# Substitutions in a minibinder against a DUF3221 protein

The target is a DUF3221 domain-containing protein from Bacillaceae: MKKKYNLLLILFISSLLFACNTEDVKSIDEREVYVTFRGTIAKMITDDRAIVHWEEGGRTHRILVDLSVNSAVTFQVGDEVVVGYDGEIKESDPAQINTLSVELVD

The starting design is a helical minibinder of 90 residues: SEEAEIRVRAYRLLNWFYFEAREIAREPDREERMEELFEEFYEEAEEFSIEELKVLIRRVRRREERGAYSELYRQLRLIVEQLLEEKEAQ

In silico complex, binder last:
């Protein structure tokens, strides 16, 4: 009883805090922004995640890309891709994005 | 939309700043280079309108709140706050 009540209350409160439109508002804002970059798959982390090298301004940016958004394609190292995202990065190395699309460049 | 275009401009500036800061951190003269980077940010952000700066500061605050680079983005927030005060006083 006590353990079940405390666990349910914690989960409920946490869900309310996350549902206070923070994620929804962010998702809505970022869905309105769709920008792309062109890069080359440098490393497969898993079947669904890869490090993509984005060359810009004389620098190589390392971007973690979610390949599962396009499950119709089997991606491999060396593939050139166009990656769509919401324009925001999370500061890490590789930088992380909310991947919206990935397409092969033939 | 026009607001989405302003957000893209803000994202591009902040992403550029972060990527440059990361490269500078590897350099032996990184303190001097970081001061130059903050000056470049000020110069670029000075070209923003008041409306654009209001969008920019919201994005800076969200990055500051993430915690991992909060001191870096706190300094950017102070710069954008200064620019807003200067422009709104005109």

The binder's first helix runs across a partly hydrophobic surface formed by target Val33, Val35, His61 and Ile89. Charged residues border it, including target Arg59, Glu88, Glu91 and Asp93. All structures are models, and computation, not measurement, decides whether a substitution strengthens, weakens or maintains binding.

Each design is built on the best design so far and compared with it. Residues belong to the binder unless marked as the target's.

## Design 1: Glu4

Glutamate goes in place of Ala4, a helix 1 residue that only grazes target Glu32 and Val33. The design underperforms the start by a wide margin in silico. The binder shifts, and Glu4 finds no lasting partner. An unpaired acid near target Glu32 may be costly.

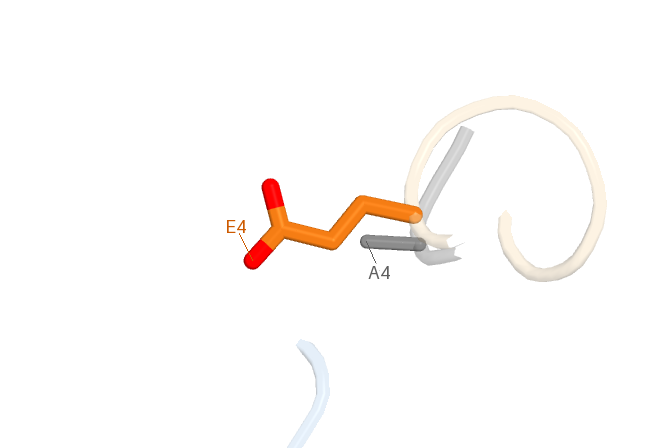
Glutamate (orange) in place of Ala4 (gray), with the old binder overlaid on the new pose and no target residue (blue in other close-ups) near enough to draw. Here and below, any dashes link polar atoms that lie close in one sampled model; the text goes by what most predictions agree on, which may be fewer bonds.

## Design 2: Leu19

This design has leucine in place of Phe19, whose ring rests against target His61, Ile89 and Ala95. It performs about as well as the start in silico and is not kept. In a shifted pose, Leu19 meets target Trp54, His61 and Ile63, apparently trading one hydrophobic fit for another.

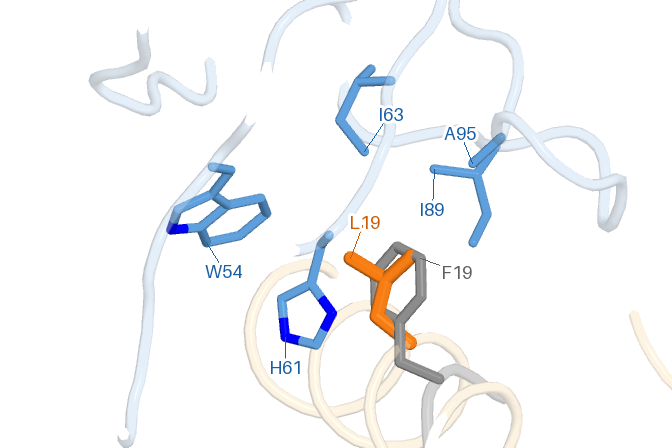
Leucine in place of Phe19, with target Trp54, His61, Ile63, Ile89 and Ala95.

## Design 3: Lys66

On helix 3, lysine stands in place of Arg66, which forms salt bridges with target Glu88 and Glu91 and a hydrogen bond to the backbone of target Ile89. In silico, the result greatly underperforms the start. Lysine keeps these links except that to target Glu88, and the pose moves. Arginine's broad guanidinium group probably spans the acids better.

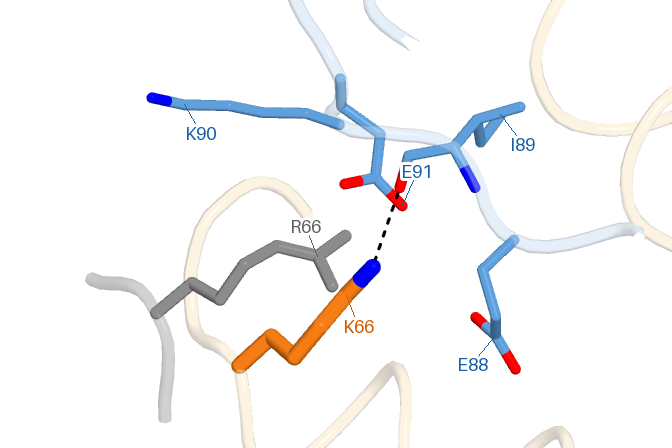
Lysine in place of Arg66, with target Glu88, Ile89, Lys90 and Glu91.

## Design 4: Leu7, Asp15 and Phe18

Helix 1 takes leucine in place of Arg7, aspartate in place of Asn15 and phenylalanine in place of Tyr18. The originals hydrogen-bond to the target backbone at Asp29, Gly87 and Ser92, respectively. The combination underperforms severely in silico, and no reliable pose emerges. Losing side-chain hydrogen-bond donors is a plausible cause.

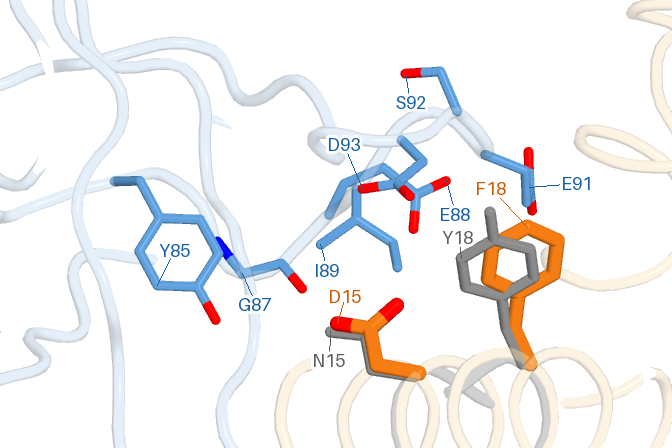
Aspartate in place of Asn15 and phenylalanine in place of Tyr18, overlaid on the earlier pose near target Gly87, Ile89 and Ser92.

## Design 5: Leu15, Lys19 and Lys63

Here leucine goes in place of Asn15, and lysine in place of both Phe19 and Arg63. Asn15 and Phe19 touch target Ile89, while Arg63 pairs with target Glu88 and Glu91. The design heavily underperforms the start in silico and cannot be placed confidently. A charge on the hydrophobic patch may contribute, but the effects cannot be separated.

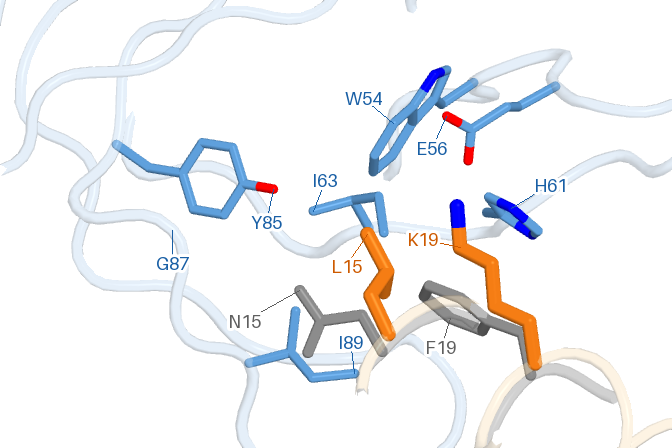
Leucine in place of Asn15 and lysine in place of Phe19, overlaid on the earlier pose near target Trp54, His61 and Ile89.

## Design 6: His15

The sole substitution is histidine in place of Asn15, which bonds to the backbone of target Gly87 and lies against target Ile89. It underperforms by a large margin in silico, leaving the pose uncertain. The position seems to need the size and bonding geometry of a small amide.

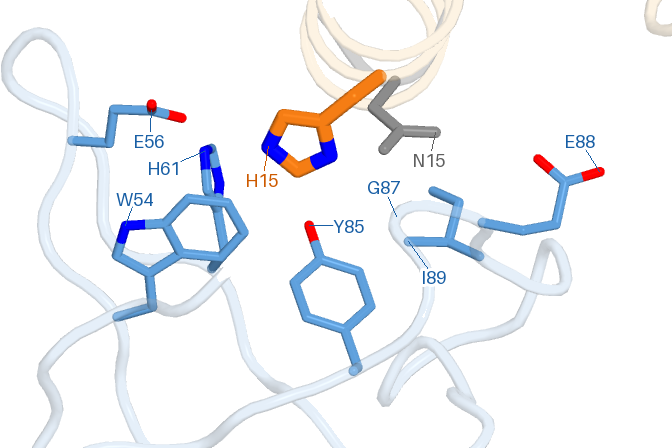
Histidine in place of Asn15, overlaid on the earlier pose near target Tyr85, Gly87 and Ile89.

## Design 7: Glu4, Tyr16, Leu19 and Asp68

This design combines glutamate in place of Ala4, tyrosine in place of Trp16, leucine in place of Phe19 and aspartate in place of loop residue Ala68. Of the originals, only Phe19 engages the target firmly, at its His61, Ile89 and Ala95. The design outperforms the start in silico and becomes the best design so far.

The pose shifts. Glu4 pairs with target Arg31, Tyr16 touches target Glu56, Leu19 nestles against target Trp54, His61 and Ile63, and Asp68 sits by the like-charged target Glu91. Gaining a partner may explain why Glu4 is tolerated here, though no single substitution can take the credit.

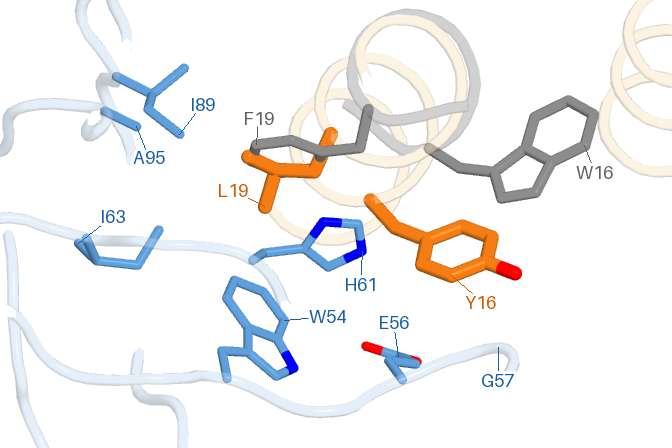
Leucine in place of Phe19 and tyrosine in place of Trp16, with target Trp54, Glu56, His61 and Ile63.

## Design 8: Lys7

Lysine goes in place of Arg7, which now bonds to the backbone of target Arg31 and touches target Val33. In silico, this underperforms design 7. Lys7 retains the packing without the hydrogen bond, and Val8 leaves target Val33. In this setting, the shorter side chain may anchor the helix less well.

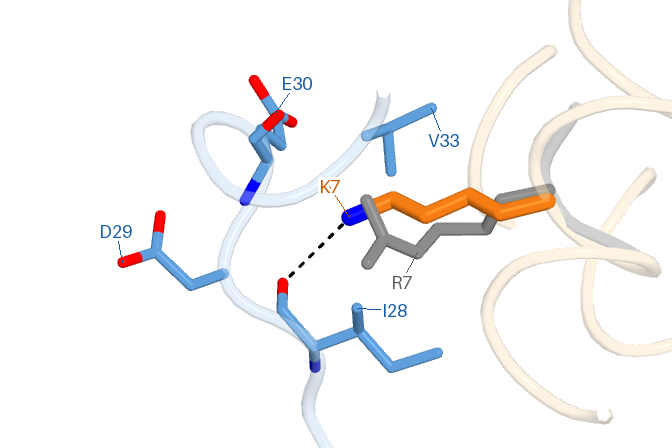
Lysine in place of Arg7, with the old binder overlaid on the new pose near target Ile28, Asp29, Glu30 and Val33.

## Design 9: Asp20, Phe62 and Asn66

The substitutions are aspartate in place of Glu20, phenylalanine in place of Arg62 and asparagine in place of Arg66. Glu20 pairs with target Arg59, Arg62 with target Glu30, and Arg66 with target Glu88 and Glu91. The design greatly underperforms in silico and yields no trustworthy pose, possibly because these charge pairs are disrupted together.

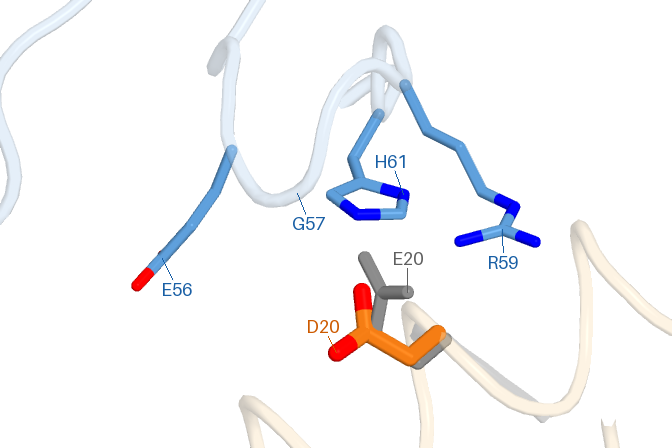
Aspartate in place of Glu20, overlaid on the earlier pose near target Glu56, Arg59 and His61.

## Design 10: Asp23, Gln27 and Ser68

Aspartate goes in place of Glu23, glutamine in place of Glu27 and serine in place of Asp68. The glutamates pair with target Arg62 and Arg59, respectively, and Asp68 touches target Glu91. Against design 7, this underperforms sharply in silico.

In a shifted pose, Asp23 bonds to target His61, Gln27 disengages and Ser68 just brushes target Glu91. The lost salt bridges probably outweigh any relief from repulsion.

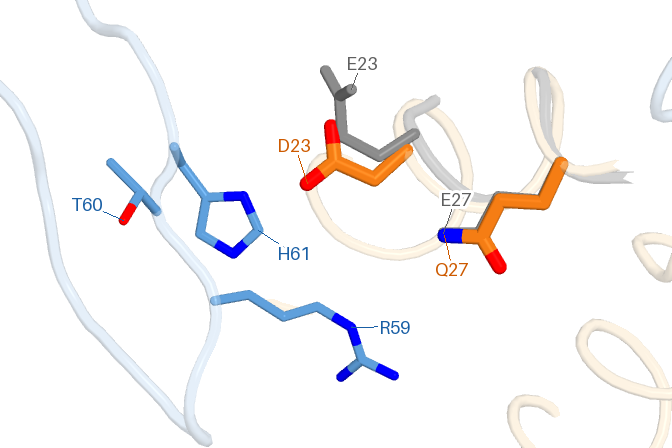
Aspartate in place of Glu23 and glutamine in place of Glu27, with the old binder overlaid on the new pose near target Arg59, Thr60 and His61.

## Design 11: Lys33

Helix 2 receives lysine in place of Arg33, which lies near the similarly charged target Arg59. This outperforms design 7 in silico and is carried forward. The like charges remain close, so local contacts do not explain the gain. Elsewhere, Arg22 acquires a hydrogen bond to the backbone of target Arg62, which may help.

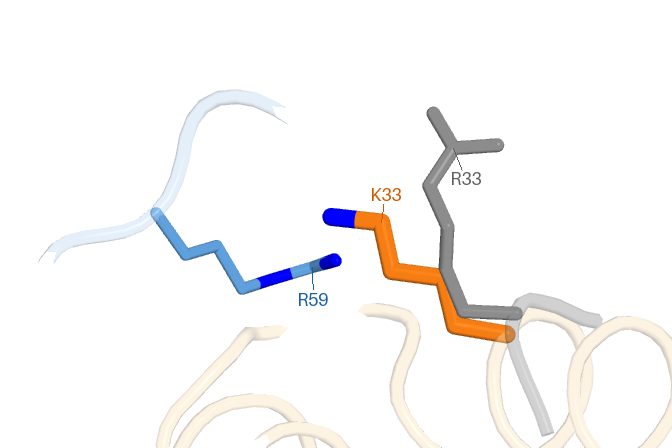
Lysine in place of Arg33, with target Arg59.

## Design 12: Ala3, Lys7 and Leu51

This design has alanine in place of Glu3, lysine in place of Arg7 and leucine in place of Glu51. Glu3 skims target Asp29, Arg7 contacts target Arg31 and Val33, and Glu51 on helix 3 has no stable target partner. Outperforming design 11 in silico, it becomes the best design so far.

Ala3 meets target Arg31, Lys7 bonds to the backbone of target Asp29 and Arg31, and Leu51 covers target Val25 and Ile28. Ile6, Lys54 and Val55 also reach that target helix. Replacing acids with nonpolar groups plausibly extends the interface, giving Lys7 a setting it lacks in design 8.

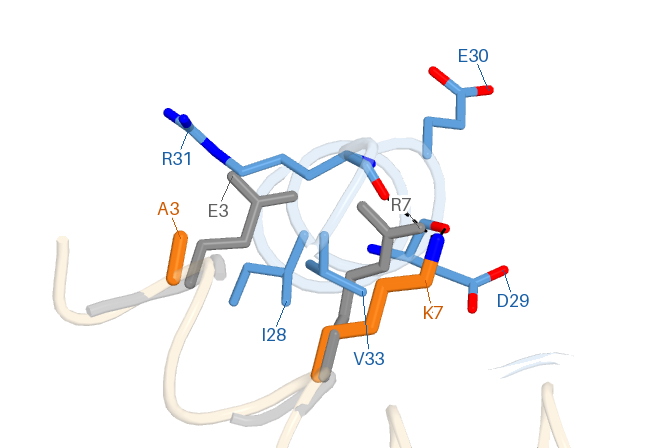
Lysine in place of Arg7 and alanine in place of Glu3, with the old binder overlaid on the new pose near target Ile28, Asp29 and Arg31.

## Design 13: Arg18, Lys22 and Ala55

Arginine goes in place of Tyr18, lysine in place of Arg22 and alanine in place of Val55. Tyr18 lies on target Ile89 and Glu91, Arg22 bonds to the backbone of target Arg62 and Ser92, and Val55 touches target Val25 and Ile28. The result underperforms severely in silico, without a dependable pose. Lost packing and weaker backbone bonding may both contribute.

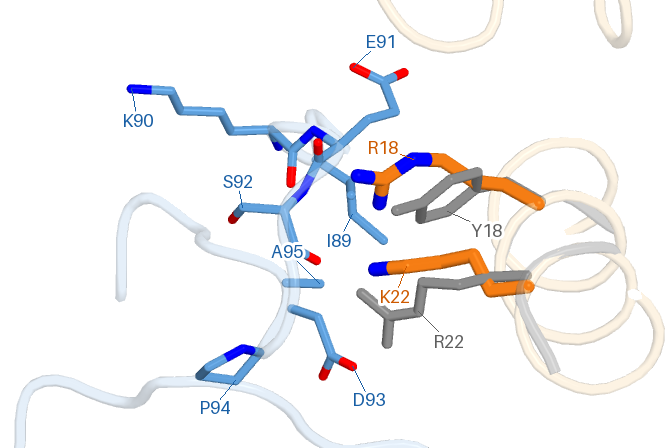
Arginine in place of Tyr18 and lysine in place of Arg22, overlaid on the earlier pose near target Ile89, Glu91, Ser92 and Asp93.

## Design 14: Arg7, Gln22 and Asp27

Here arginine stands in place of Lys7, glutamine in place of Arg22 and aspartate in place of Glu27. Lys7 and Arg22 bond to the target backbone, while Glu27 pairs with target Arg59. In silico, the design underperforms design 12 by far.

Arg7 adds a salt bridge to target Asp29, but Gln22 lacks the bond to target Arg62, and Asp27 loses contact. Reach probably matters at positions 22 and 27.

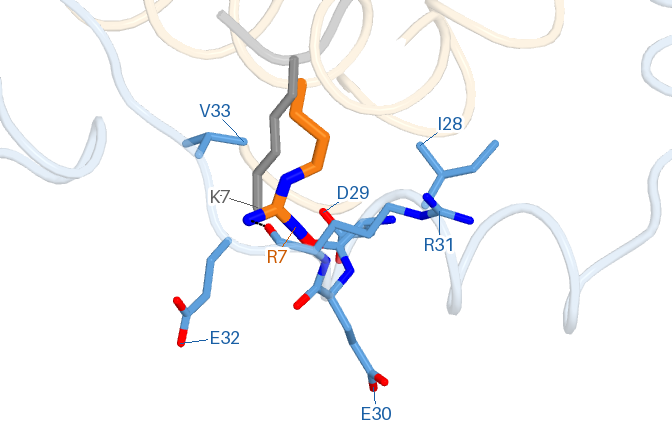
Arginine in place of Lys7, with target Ile28, Asp29, Glu30, Arg31 and Val33.

## Design 15: Pro27, Ser33, Tyr58 and Leu69

The binder takes proline in place of Glu27, serine in place of Lys33, tyrosine in place of Arg58 and leucine in place of Tyr69. Glu27 and Lys33 lie by target Arg59, Arg58 pairs with target Asp29, and Tyr69 touches target Glu91. This set underperforms heavily in silico.

Pro27 and Ser33 have no lasting target contacts, Tyr58 rests on target Val25 and Asp29, and Leu69 stays against target Glu91. Losing the Glu27 salt bridge is again a suspect, though it is not tested alone.

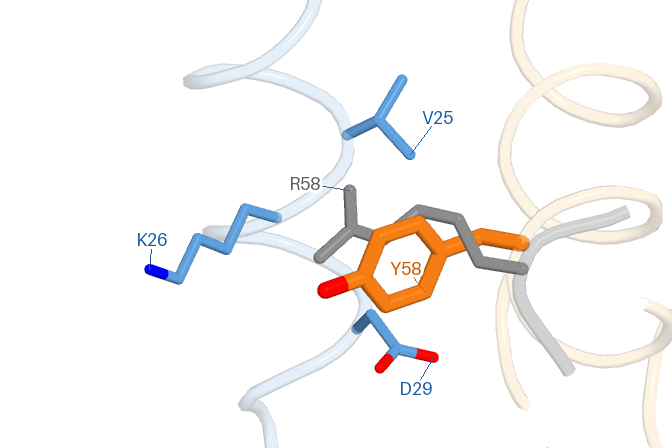
Tyrosine in place of Arg58, with target Val25, Lys26 and Asp29.

## Design 16: Met58

Methionine goes in place of Arg58, the helix 3 partner of target Asp29. The design roughly matches design 12 in silico and is not adopted. Met58 lies against target Val25 and Asp29, while binder Arg62 takes up a salt bridge to that aspartate, which may compensate.

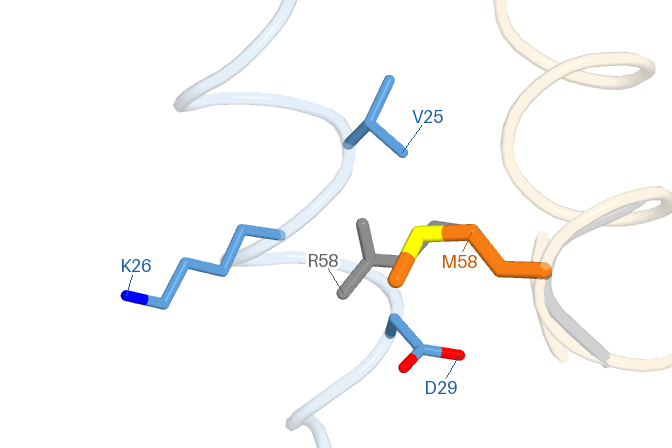
Methionine in place of Arg58, with target Val25, Lys26 and Asp29.

## Design 17: Asn4, Val51 and Ile66

This design puts asparagine in place of Glu4, valine in place of Leu51 and isoleucine in place of Arg66. Glu4 touches target Val33, Leu51 covers target Val25 and Ile28, and Arg66 bridges target Glu88 and Glu91. It greatly underperforms in silico. Asn4 hardly reaches the target, and Val51 and Ile66 disengage, suggesting losses in both packing and charge pairing.

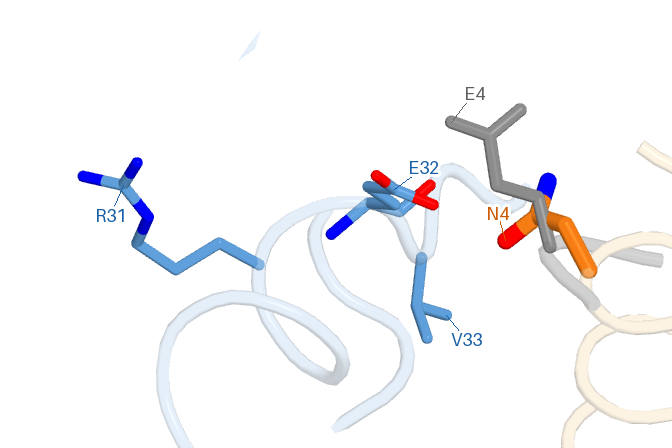
Asparagine in place of Glu4, with target Arg31, Glu32 and Val33.

## Design 18: Gln1, Phe11 and Trp12

Glutamine goes in place of Ser1, phenylalanine in place of Tyr11 and tryptophan in place of Arg12. Ser1 grazes target Arg31. Tyr11 and Arg12 lean on target Val35 and hydrogen-bond to target Glu88 and Thr36, respectively. In silico, the design underperforms by a wide margin, and its pose is uncertain. The missing hydroxyl or the bulky indole could be responsible.

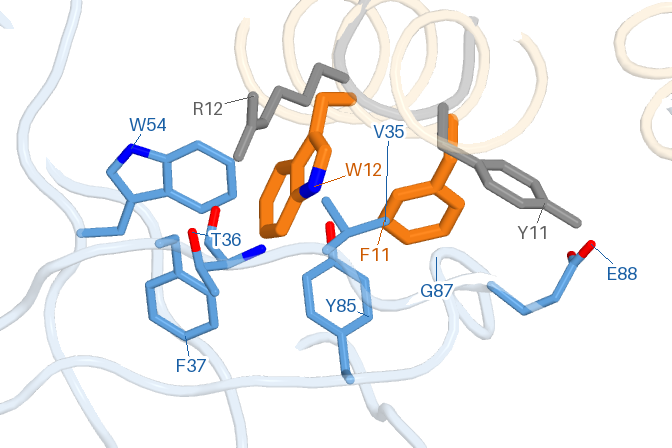
Phenylalanine in place of Tyr11 and tryptophan in place of Arg12, overlaid on the earlier pose near target Val35, Thr36 and Glu88.

## What this target wants from a binder

Design 12 is the best overall and far outperforms the start in silico. It carries Ala3, Glu4, Lys7, Tyr16, Leu19, Lys33, Leu51 and Asp68.

Its sequence is: SEAEEIKVRAYRLLNYFYLEAREIAREPDREEKMEELFEEFYEEAEEFSILELKVLIRRVRRREERGDYSELYRQLRLIVEQLLEEKEAQ

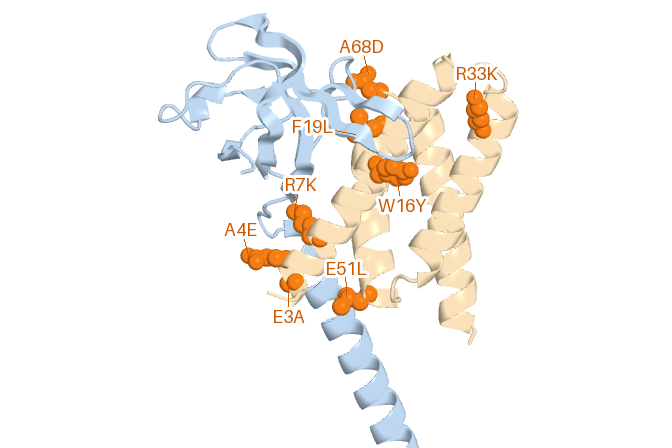
The final complex, with the target pale blue, the binder pale orange and side chains that differ from the start as orange spheres.

The predictions favor a first helix that combines packing with hydrogen bonds. Tyr11 and Tyr18 lie along target residues 87 to 91, Asn15 and Arg22 bond to the target backbone, and a hydrophobic residue at 19 sits by target His61. On helix 3, nonpolar Leu51 and Val55 extend the interface to target Val25 and Ile28.

Around this core, the predictions favor long, complementary charges: Arg66 for target Glu88 and Glu91, and glutamates at 20, 23 and 27 for target Arg59 and Arg62. Lysine is preferred to arginine at 33, and position 58 accepts arginine or methionine. Single substitutions support the choices at 15, 33 and 66, while most others are inferred from combinations.

The models argue against replacing Asn15, putting charge at 19, shortening the outer salt bridges or trimming the hydrophobic contacts. Positions 4 and 7 need judging in context, since Glu4 and Lys7 each lower predicted binding alone yet both belong to the best design.